A glutamate on a helix, hemmed in by aromatic and positively charged binder side chains, is the landmark of this site on a cupin type-2 domain-containing protein. The binder is a nanobody. All structures and binding effects here are inferred by computation, not observed.

Target: MFKVNIDEIPEEGINRVYMRGVSIRYLILEEFGAPNFEMRYFELSKGAKTSIDEHPYEHEIFVLRGRGILLLNDKPVPLRVNDAVLIEPNEKHRLIQDGDEPFGFLCIVPNGVSQSKKKVDLSYGLSGAN

Starting nanobody: DVQLVESGGGSVQAGGSLRLSCAASGRTSNIYLYAWFRQAPGKEREFVVAILRSSGSTSYADSVKGRFTISVDNAKDTVYLQMNSLKPEDTAVYYCAARAPSLDGSPRYIYWGLGTQVTVSS

Co-folded model of the target and the binder:
């Protein structure tokens, strides 16, 4: 068993031009002993939005704070606290903060896709190193 | 950058003990998690143990629970793996890993050592 409080996990900032105001906390990862899934908490400050993304694995999302808009294949879907969302593989998506509060949600993705990148980098041996 | 150097590997008979060390150097103040992984020949790398630097909370793989103990000396930036009651199936290269937050927008900053060999003969 492993338990962590989010207050023990440092916030990681995404300071790219198109993702300003997006922060992430990696709550449960493979290096914490989780073999199948990553659990991440995202928070979007006022006016923030994620990059547009599309990939062959799904997202499972649960909204914890505030309001947002999911642009799903360029169509807006309003999101509110306690919404559970499946973004299916290869669906084009972007998450946008809405309203007056920060937009906070859990995001769960499989390790399997990240695992294949780690295997390809075995000659480097250090996937995700600087 | 962070560099990790493992030591303490070697050969031991089944039932024996070894203590691995992993010395971290460079920008170590931001490290919040240390872990050990291992890889046996022909197998995928597998999780052994992790420790949160702040609370000392630990996660152990079921295969090593009760036999292995992780600890951290924060003053020396060194993590240890005490391995007791070793079995031939513990034979592997053991890798130290450390996680620090990414401040430049790159996801999942994790640092790896080069590994140290542990061989357990029956």
């Amino acid at each position: 068993m492993f338990k962590v409080n989010i207050d023990e996990i440092p916030e990681e900032g995404i300071n790219r031009v198109y993702m300003r105001g997006v922060s992430i906390r990696y709550l449960i990862l493979e290096e914490f002993g989780a073999p199948n899934f990553e659990m991440r908490y995202f928070e979007l400050s006022k006016g923030a939005k994620t990059s547009i993304d599309e990939h062959p694995y799904e997202h499972e999302i649960f909204v914890l704070r505030g309001r947002g808009i999911l642009l799903l294949n360029d169509k807006p879907v309003p999101l509110r606290v306690n919404d559970a969302v499946l973004i299916e593989p290869n669906e084009k998506h972007r998450l946008i903060q809405d309203g007056d509060e920060p937009f906070g949600f859990l995001c769960i993705v499989p390790n399997g896709v990240s695992q294949s990148k780690k295997k390809v980098d075995l000659s480097y041996g250090l996937s995700g190193a600087n | 950058d962070v560099q990790l150097v493992e030591s303490g590997g070697g050969s031991v008979q089944a039932g024996g003990s070894l203590r691995l060390s992993c010395a971290a150097s460079g920008r170590t103040s931001n490290i919040y998690l240390y872990a050990w992984f291992r890889q046996a020949p022909g197998k995928e790398r597998e999780f052994v143990v992790a420790i949160l630097r702040s609370s000392g909370s630990t996660s152990y793989a079921d295969s090593v629970k009760g036999r292995f103990t992780i600890s951290v000396d924060n003053a020396k930036d060194t993590v240890y793996l005490q391995m007791n009651s070793l079995k031939p199936e513990d034979t592997a290269v053991y890798y130290c890993a450390a996680r620090a937050p990414s401040l430049d927008g790159s996801p999942r900053y994790i640092y790896w050592g080069l590994g140290t060999q542990v061989t357990v003969s029956s």

Numbering is sequential along each chain rather than by an antibody scheme, and residues are the binder's unless marked as the target's. The landmark, target Glu31, meets framework Phe37 and Phe47 and pairs with Arg99 and Arg108 of CDR3, the third binding loop. Each candidate is built from and compared with the incumbent, the best design so far.

## Candidate 1

Does L103Q/S106I/I110A hurt binding? No, predicted binding is essentially unchanged, and the starting design stays.

In CDR3, Gln103 still bonds to target Asn15 through its backbone, Ile106 only grazes the surface, and Ala110 gives up isoleucine's packing against target Glu31. The pose shifts, and new CDR2 hydrogen bonds to target Lys3 and Glu8 may offset lost framework packing.

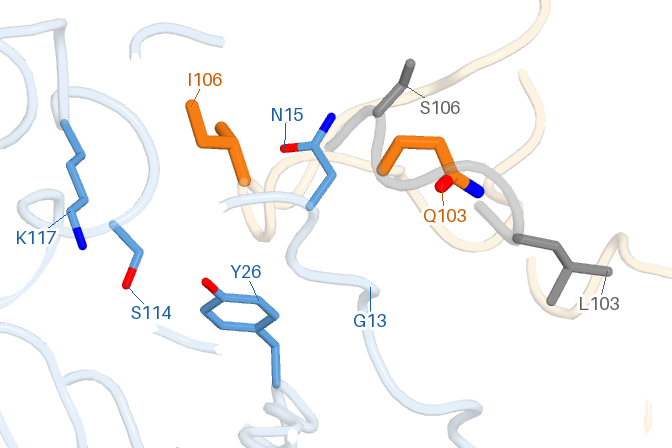
S106I and L103Q near target Asn15 and Tyr26, with old side chains gray, new ones orange and target residues blue. Each close-up shows one of several predicted models, with close polar atoms joined by dashes; the description keeps to bonds found in a majority of the models.

## Candidate 2

After D104P, does the nanobody bind more or less avidly? Less avidly, the prediction suggests.

Asp104 in CDR3 brushes target Gly13, whereas proline makes no lasting contact. Its rigid ring may reshape the loop: the pose shifts, and Arg108 leaves target Tyr26 and Glu38.

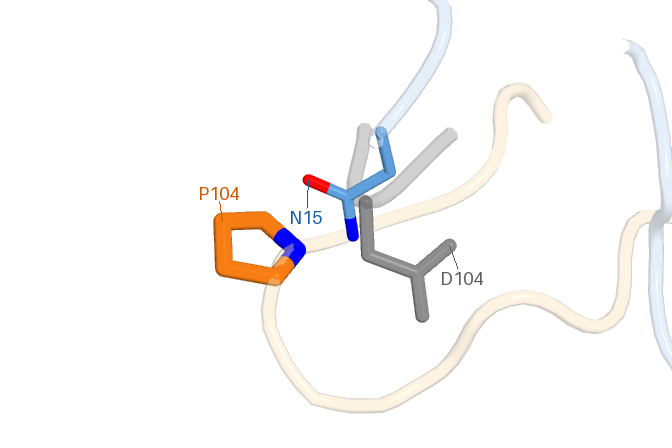
D104P near target Asn15, with the old binder overlaid on the new pose.

## Candidate 3

Compared with the incumbent, does S57Y/S102D/R108D improve binding? No, predicted binding declines sharply.

In the incumbent, Ser57 of CDR2 skims the target, Ser102 bonds through its backbone to target Glu12 and Gly13, and Arg108 pairs with target Glu31 and Glu38. The candidate cannot be placed reliably. Repulsion between acids is plausible, but no single change is isolated.

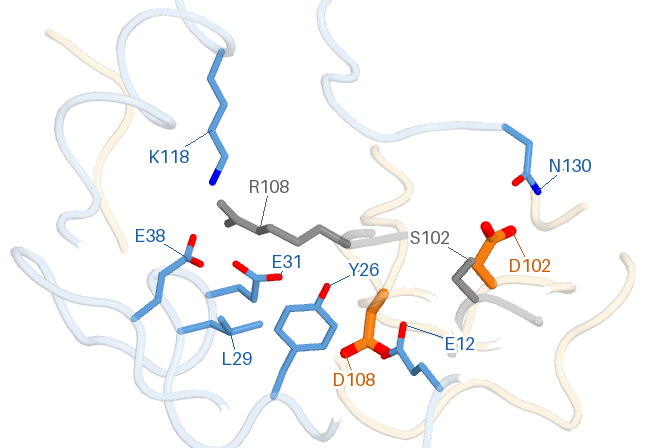
R108D and S102D overlaid on the earlier pose, near target Glu12, Glu31 and Glu38.

## Candidate 4

Is binding increased, decreased or unchanged by Y32L/S57T/S102G? Greatly decreased, by prediction.

No dependable arrangement emerges. Position 57 is peripheral, but CDR1 loses the Tyr32 ring that rests on target Pro10, and Gly102 may loosen the backbone that bonds to target Glu12 and Gly13. Their shares cannot be separated.

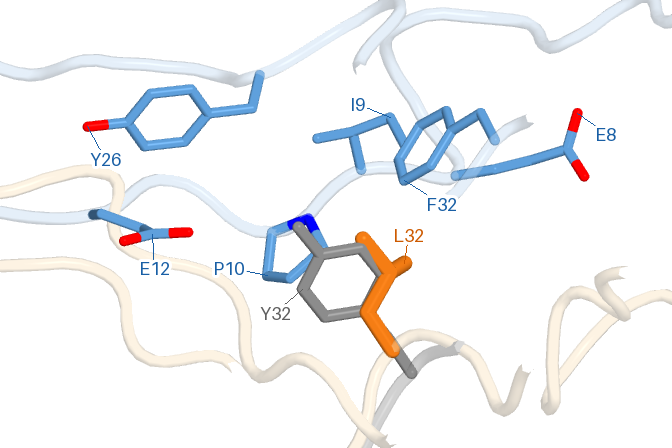
Y32L overlaid on the earlier pose, near target Ile9 and Pro10.

## Candidate 5

How does Y109S bind compared with the incumbent? It is predicted to bind more tightly and becomes the incumbent.

Tyr109 in CDR3 has no persistent partner, while serine lightly meets target Glu12. The pose shifts, and Ser102 loses its backbone bond to that glutamate. Removing bulk may let the loop settle, though the contacts do not explain the gain.

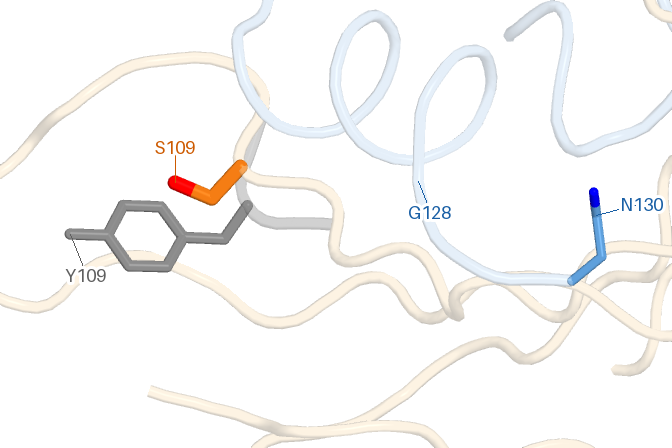
Y109S with target Gly128 and Asn130.

## Candidate 6

Does G105D/S106K/P107E hurt binding? No, it is predicted to help, and all three changes carry forward with Y109S.

The old CDR3 residues only skim the target. Now Asp105 lies against target Arg16, a plausible charge match, while Lys106 and Glu107 make no lasting contact. In the shifted pose, Ser102 gains backbone bonds to target Glu12 and Gly13, and Arg99 gains packing against target Tyr26. Arg108 trades target Tyr26, Glu31 and Glu38 for target Asp121. Credit belongs to the set.

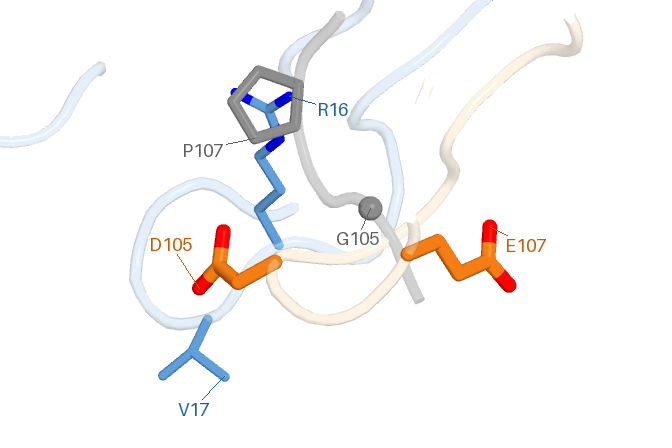
G105D and P107E near target Arg16 and Val17, with the old binder overlaid on the new pose.

## Candidate 7

After S102N, is binding more or less avid? Less avid, according to the model.

Asparagine keeps serine's backbone bonds to target Glu12 and Gly13, so the contacts leave the decline unexplained. Serine may simply fit this stretch of CDR3 better.

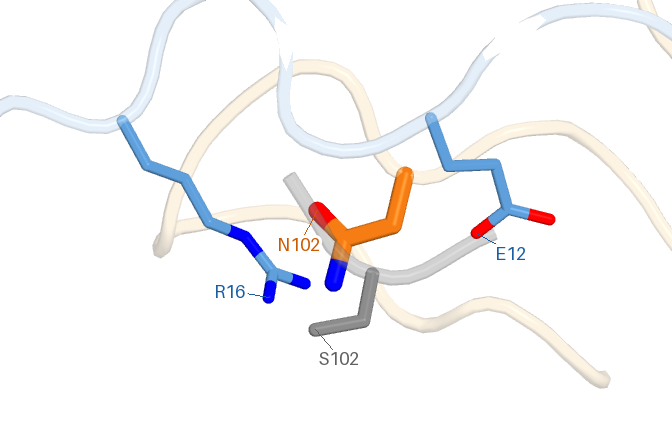
S102N with target Glu12 and Arg16.

## Candidate 8

Does L33T improve on the incumbent's binding? No, computed binding falls steeply.

Leu33 in CDR1 nestles against target Glu31 and Phe32, and with threonine no trustworthy pose is found. The shorter, more polar side chain probably cannot supply that packing.

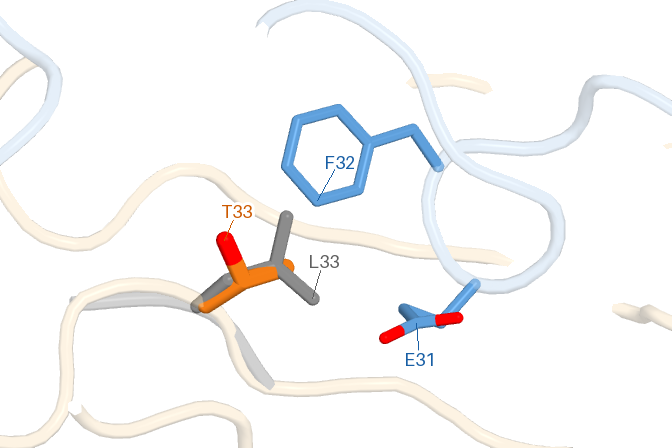
L33T overlaid on the earlier pose, beside target Glu31 and Phe32.

## Candidate 9

Would you class binding after L52I as increased, decreased or unchanged? Decreased, in the prediction.

Leu52 in CDR2 contacts target Val4 and Glu8. Isoleucine meets target Phe2 and Val4 instead, and Ser54 loses its hydrogen bond to target Glu8. Branching nearer the backbone may disturb the fit around that glutamate.

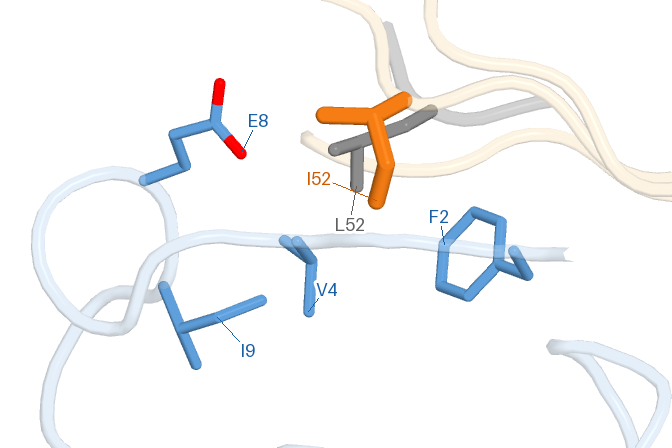
L52I among target Phe2, Val4, Glu8 and Ile9.

## Candidate 10

How does S55T/L103R/D104F bind relative to the incumbent? It is modelled to bind far more weakly.

Thr55 touches target Glu8 without serine's hydrogen bond, and Ser54 loses its bond there too. Arg103 and Phe104 bond through their backbones to target Asn15, but Asp104's packing is gone. The lost CDR2 bonds may matter, as may added positive charge near target Arg16.

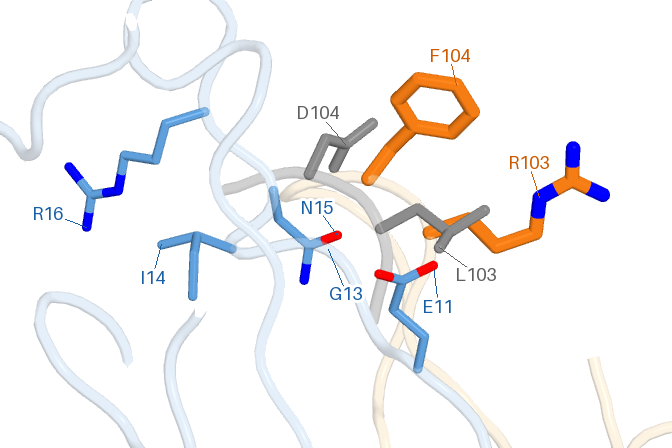
L103R and D104F near target Ile14, Asn15 and Arg16.

## Candidate 11

Does A35S hurt binding? Yes, it hurts predicted binding.

At this CDR1 position, alanine and serine both only graze target Glu31. A hydroxyl may be awkward here, but the contacts offer no explanation.

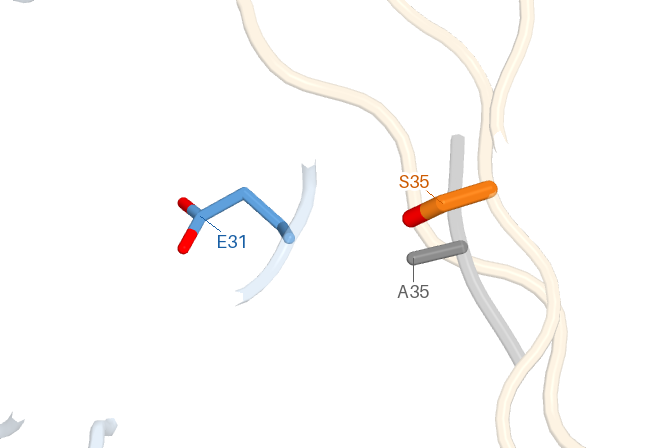
A35S beside target Glu31.

## Candidate 12

With L33G, does the nanobody bind more or less avidly? Much less avidly, the computation suggests.

Glycine removes the side chain resting against target Glu31 and Phe32, and the pose becomes uncertain. Together with threonine's result, this suggests a need for hydrophobic bulk.

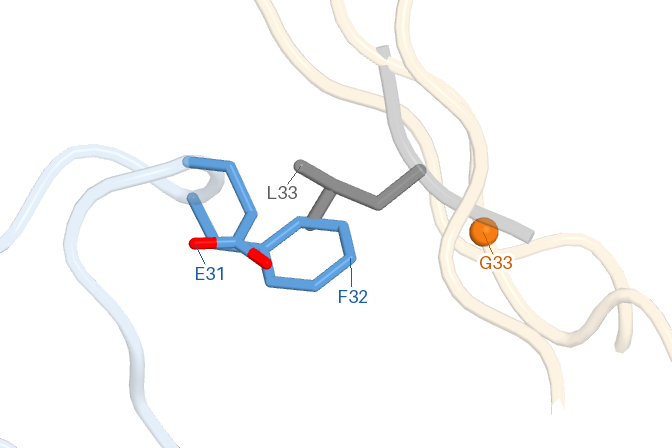
L33G with target Glu31 and Phe32.

## Candidate 13

Set against the incumbent, does Y32R/S57A/R99F improve binding? No, predicted binding drops severely.

In the incumbent, Tyr32 covers target Ile9 and Pro10, Ser57 is marginal, and Arg99 forms salt bridges with target Glu12 and Glu31. The candidate has no convincing placement. Phenylalanine cannot make those bridges, and Arg32 puts charge on a nonpolar patch, so either could contribute.

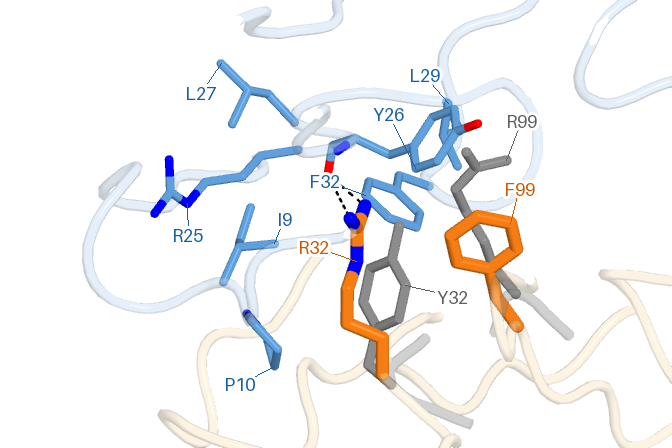
Y32R and R99F with target Ile9, Pro10, Tyr26 and Leu29.

## Candidate 14

Does R108Y leave binding increased, decreased or unchanged? Decreased, as modelled.

The CDR3 salt bridge to target Asp121 gives way to packing against target Lys119. The shifted pose adds contacts nearby but costs Leu103 and Asp104 their hold on target Asn15, apparently a poor exchange.

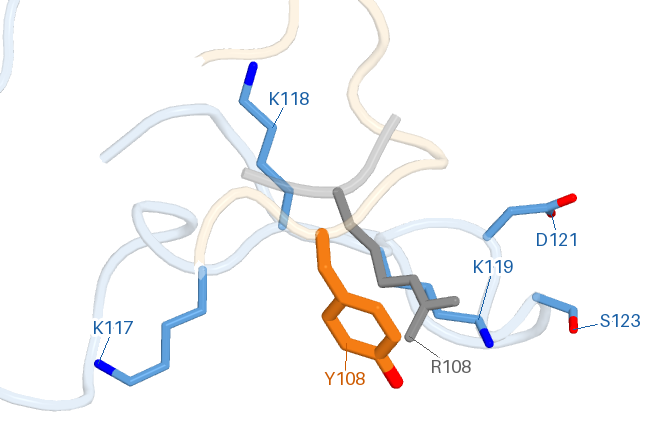
R108Y near target Lys117, Lys119 and Asp121.

## Candidate 15

How does D104S compare with the incumbent in binding? It is expected to bind more weakly.

Asp104 now rests against target Asn15, whereas serine only brushes target Asn15 and Arg16. Reduced packing and the loss of negative charge near that arginine are plausible causes.

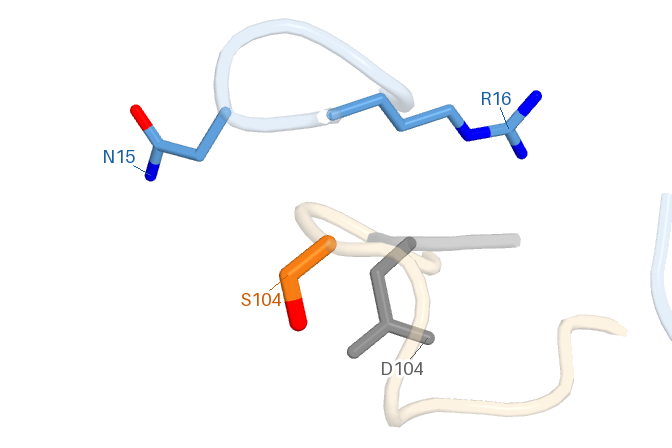
D104S beside target Asn15 and Arg16.

## Candidate 16

Does P101R hurt binding? Yes, it hurts predicted binding badly.

Pro101 in CDR3 sits against target Pro10 and Glu12. Arginine keeps the former contact and bonds to the backbone of target Glu11, but Tyr32 leaves target Ile9, and Ser54 and Ser109 lose hydrogen bonds to target Glu8 and Glu12, respectively. Compact, rigid proline probably keeps the wider interface aligned.

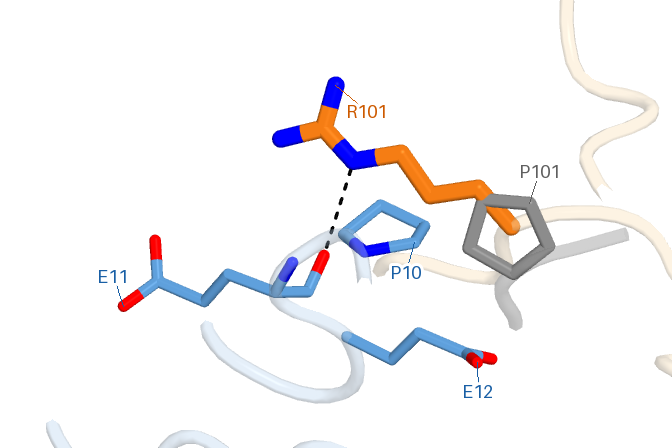
P101R with target Pro10, Glu11 and Glu12.

## Candidate 17

After R108V, is the target bound more or less avidly? Less avidly, by prediction.

Valine leans on target Lys118 but cannot pair with target Asp121. As with tyrosine, packing seems not to replace the salt bridge.

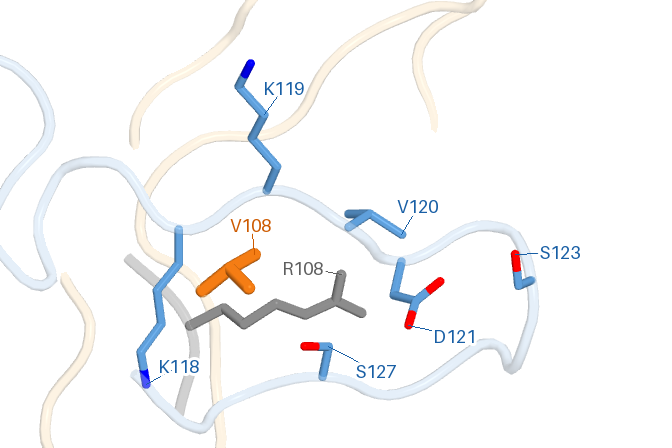
R108V near target Lys118 and Asp121.

## What the target favors

The best design is candidate 6, which carries G105D/S106K/P107E/Y109S. It is predicted to bind far better than the start, with moderate confidence in its modelled interface.

Final nanobody: DVQLVESGGGSVQAGGSLRLSCAASGRTSNIYLYAWFRQAPGKEREFVVAILRSSGSTSYADSVKGRFTISVDNAKDTVYLQMNSLKPEDTAVYYCAARAPSLDDKERSIYWGLGTQVTVSS

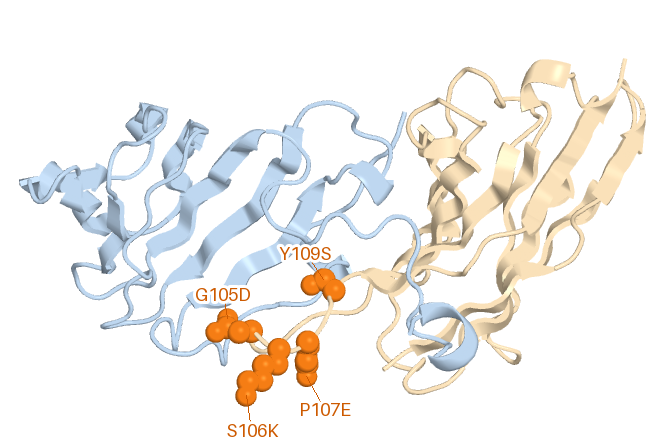
The final complex, with the target pale blue, the binder pale orange and side chains that differ from the start as orange spheres.

The predictions favor hydrophobic packing around target Glu31 and Phe32, supplied by Leu33 and the untested Phe37 and Phe47, with Arg99 bridging target Glu12 and Glu31. Aromatic Tyr32 and rigid Pro101 cover target Pro10, while Leu52 and the small hydroxyl side chains of Ser54 and Ser55 engage target Glu8. The evidence is clearest for Leu33 and Pro101, since Tyr32 and Arg99 change only in combinations.

Further along CDR3, they favor serine at 102 and 109, aspartates at 104 and 105 beside target Asn15 and Arg16 (Asp105 tested only alongside Lys106 and Glu107), and arginine at 108 facing target Asp121. They argue against shrinking Leu33, replacing Pro101 with arginine or removing Arg108's charge, and even against changes as mild as L52I and A35S.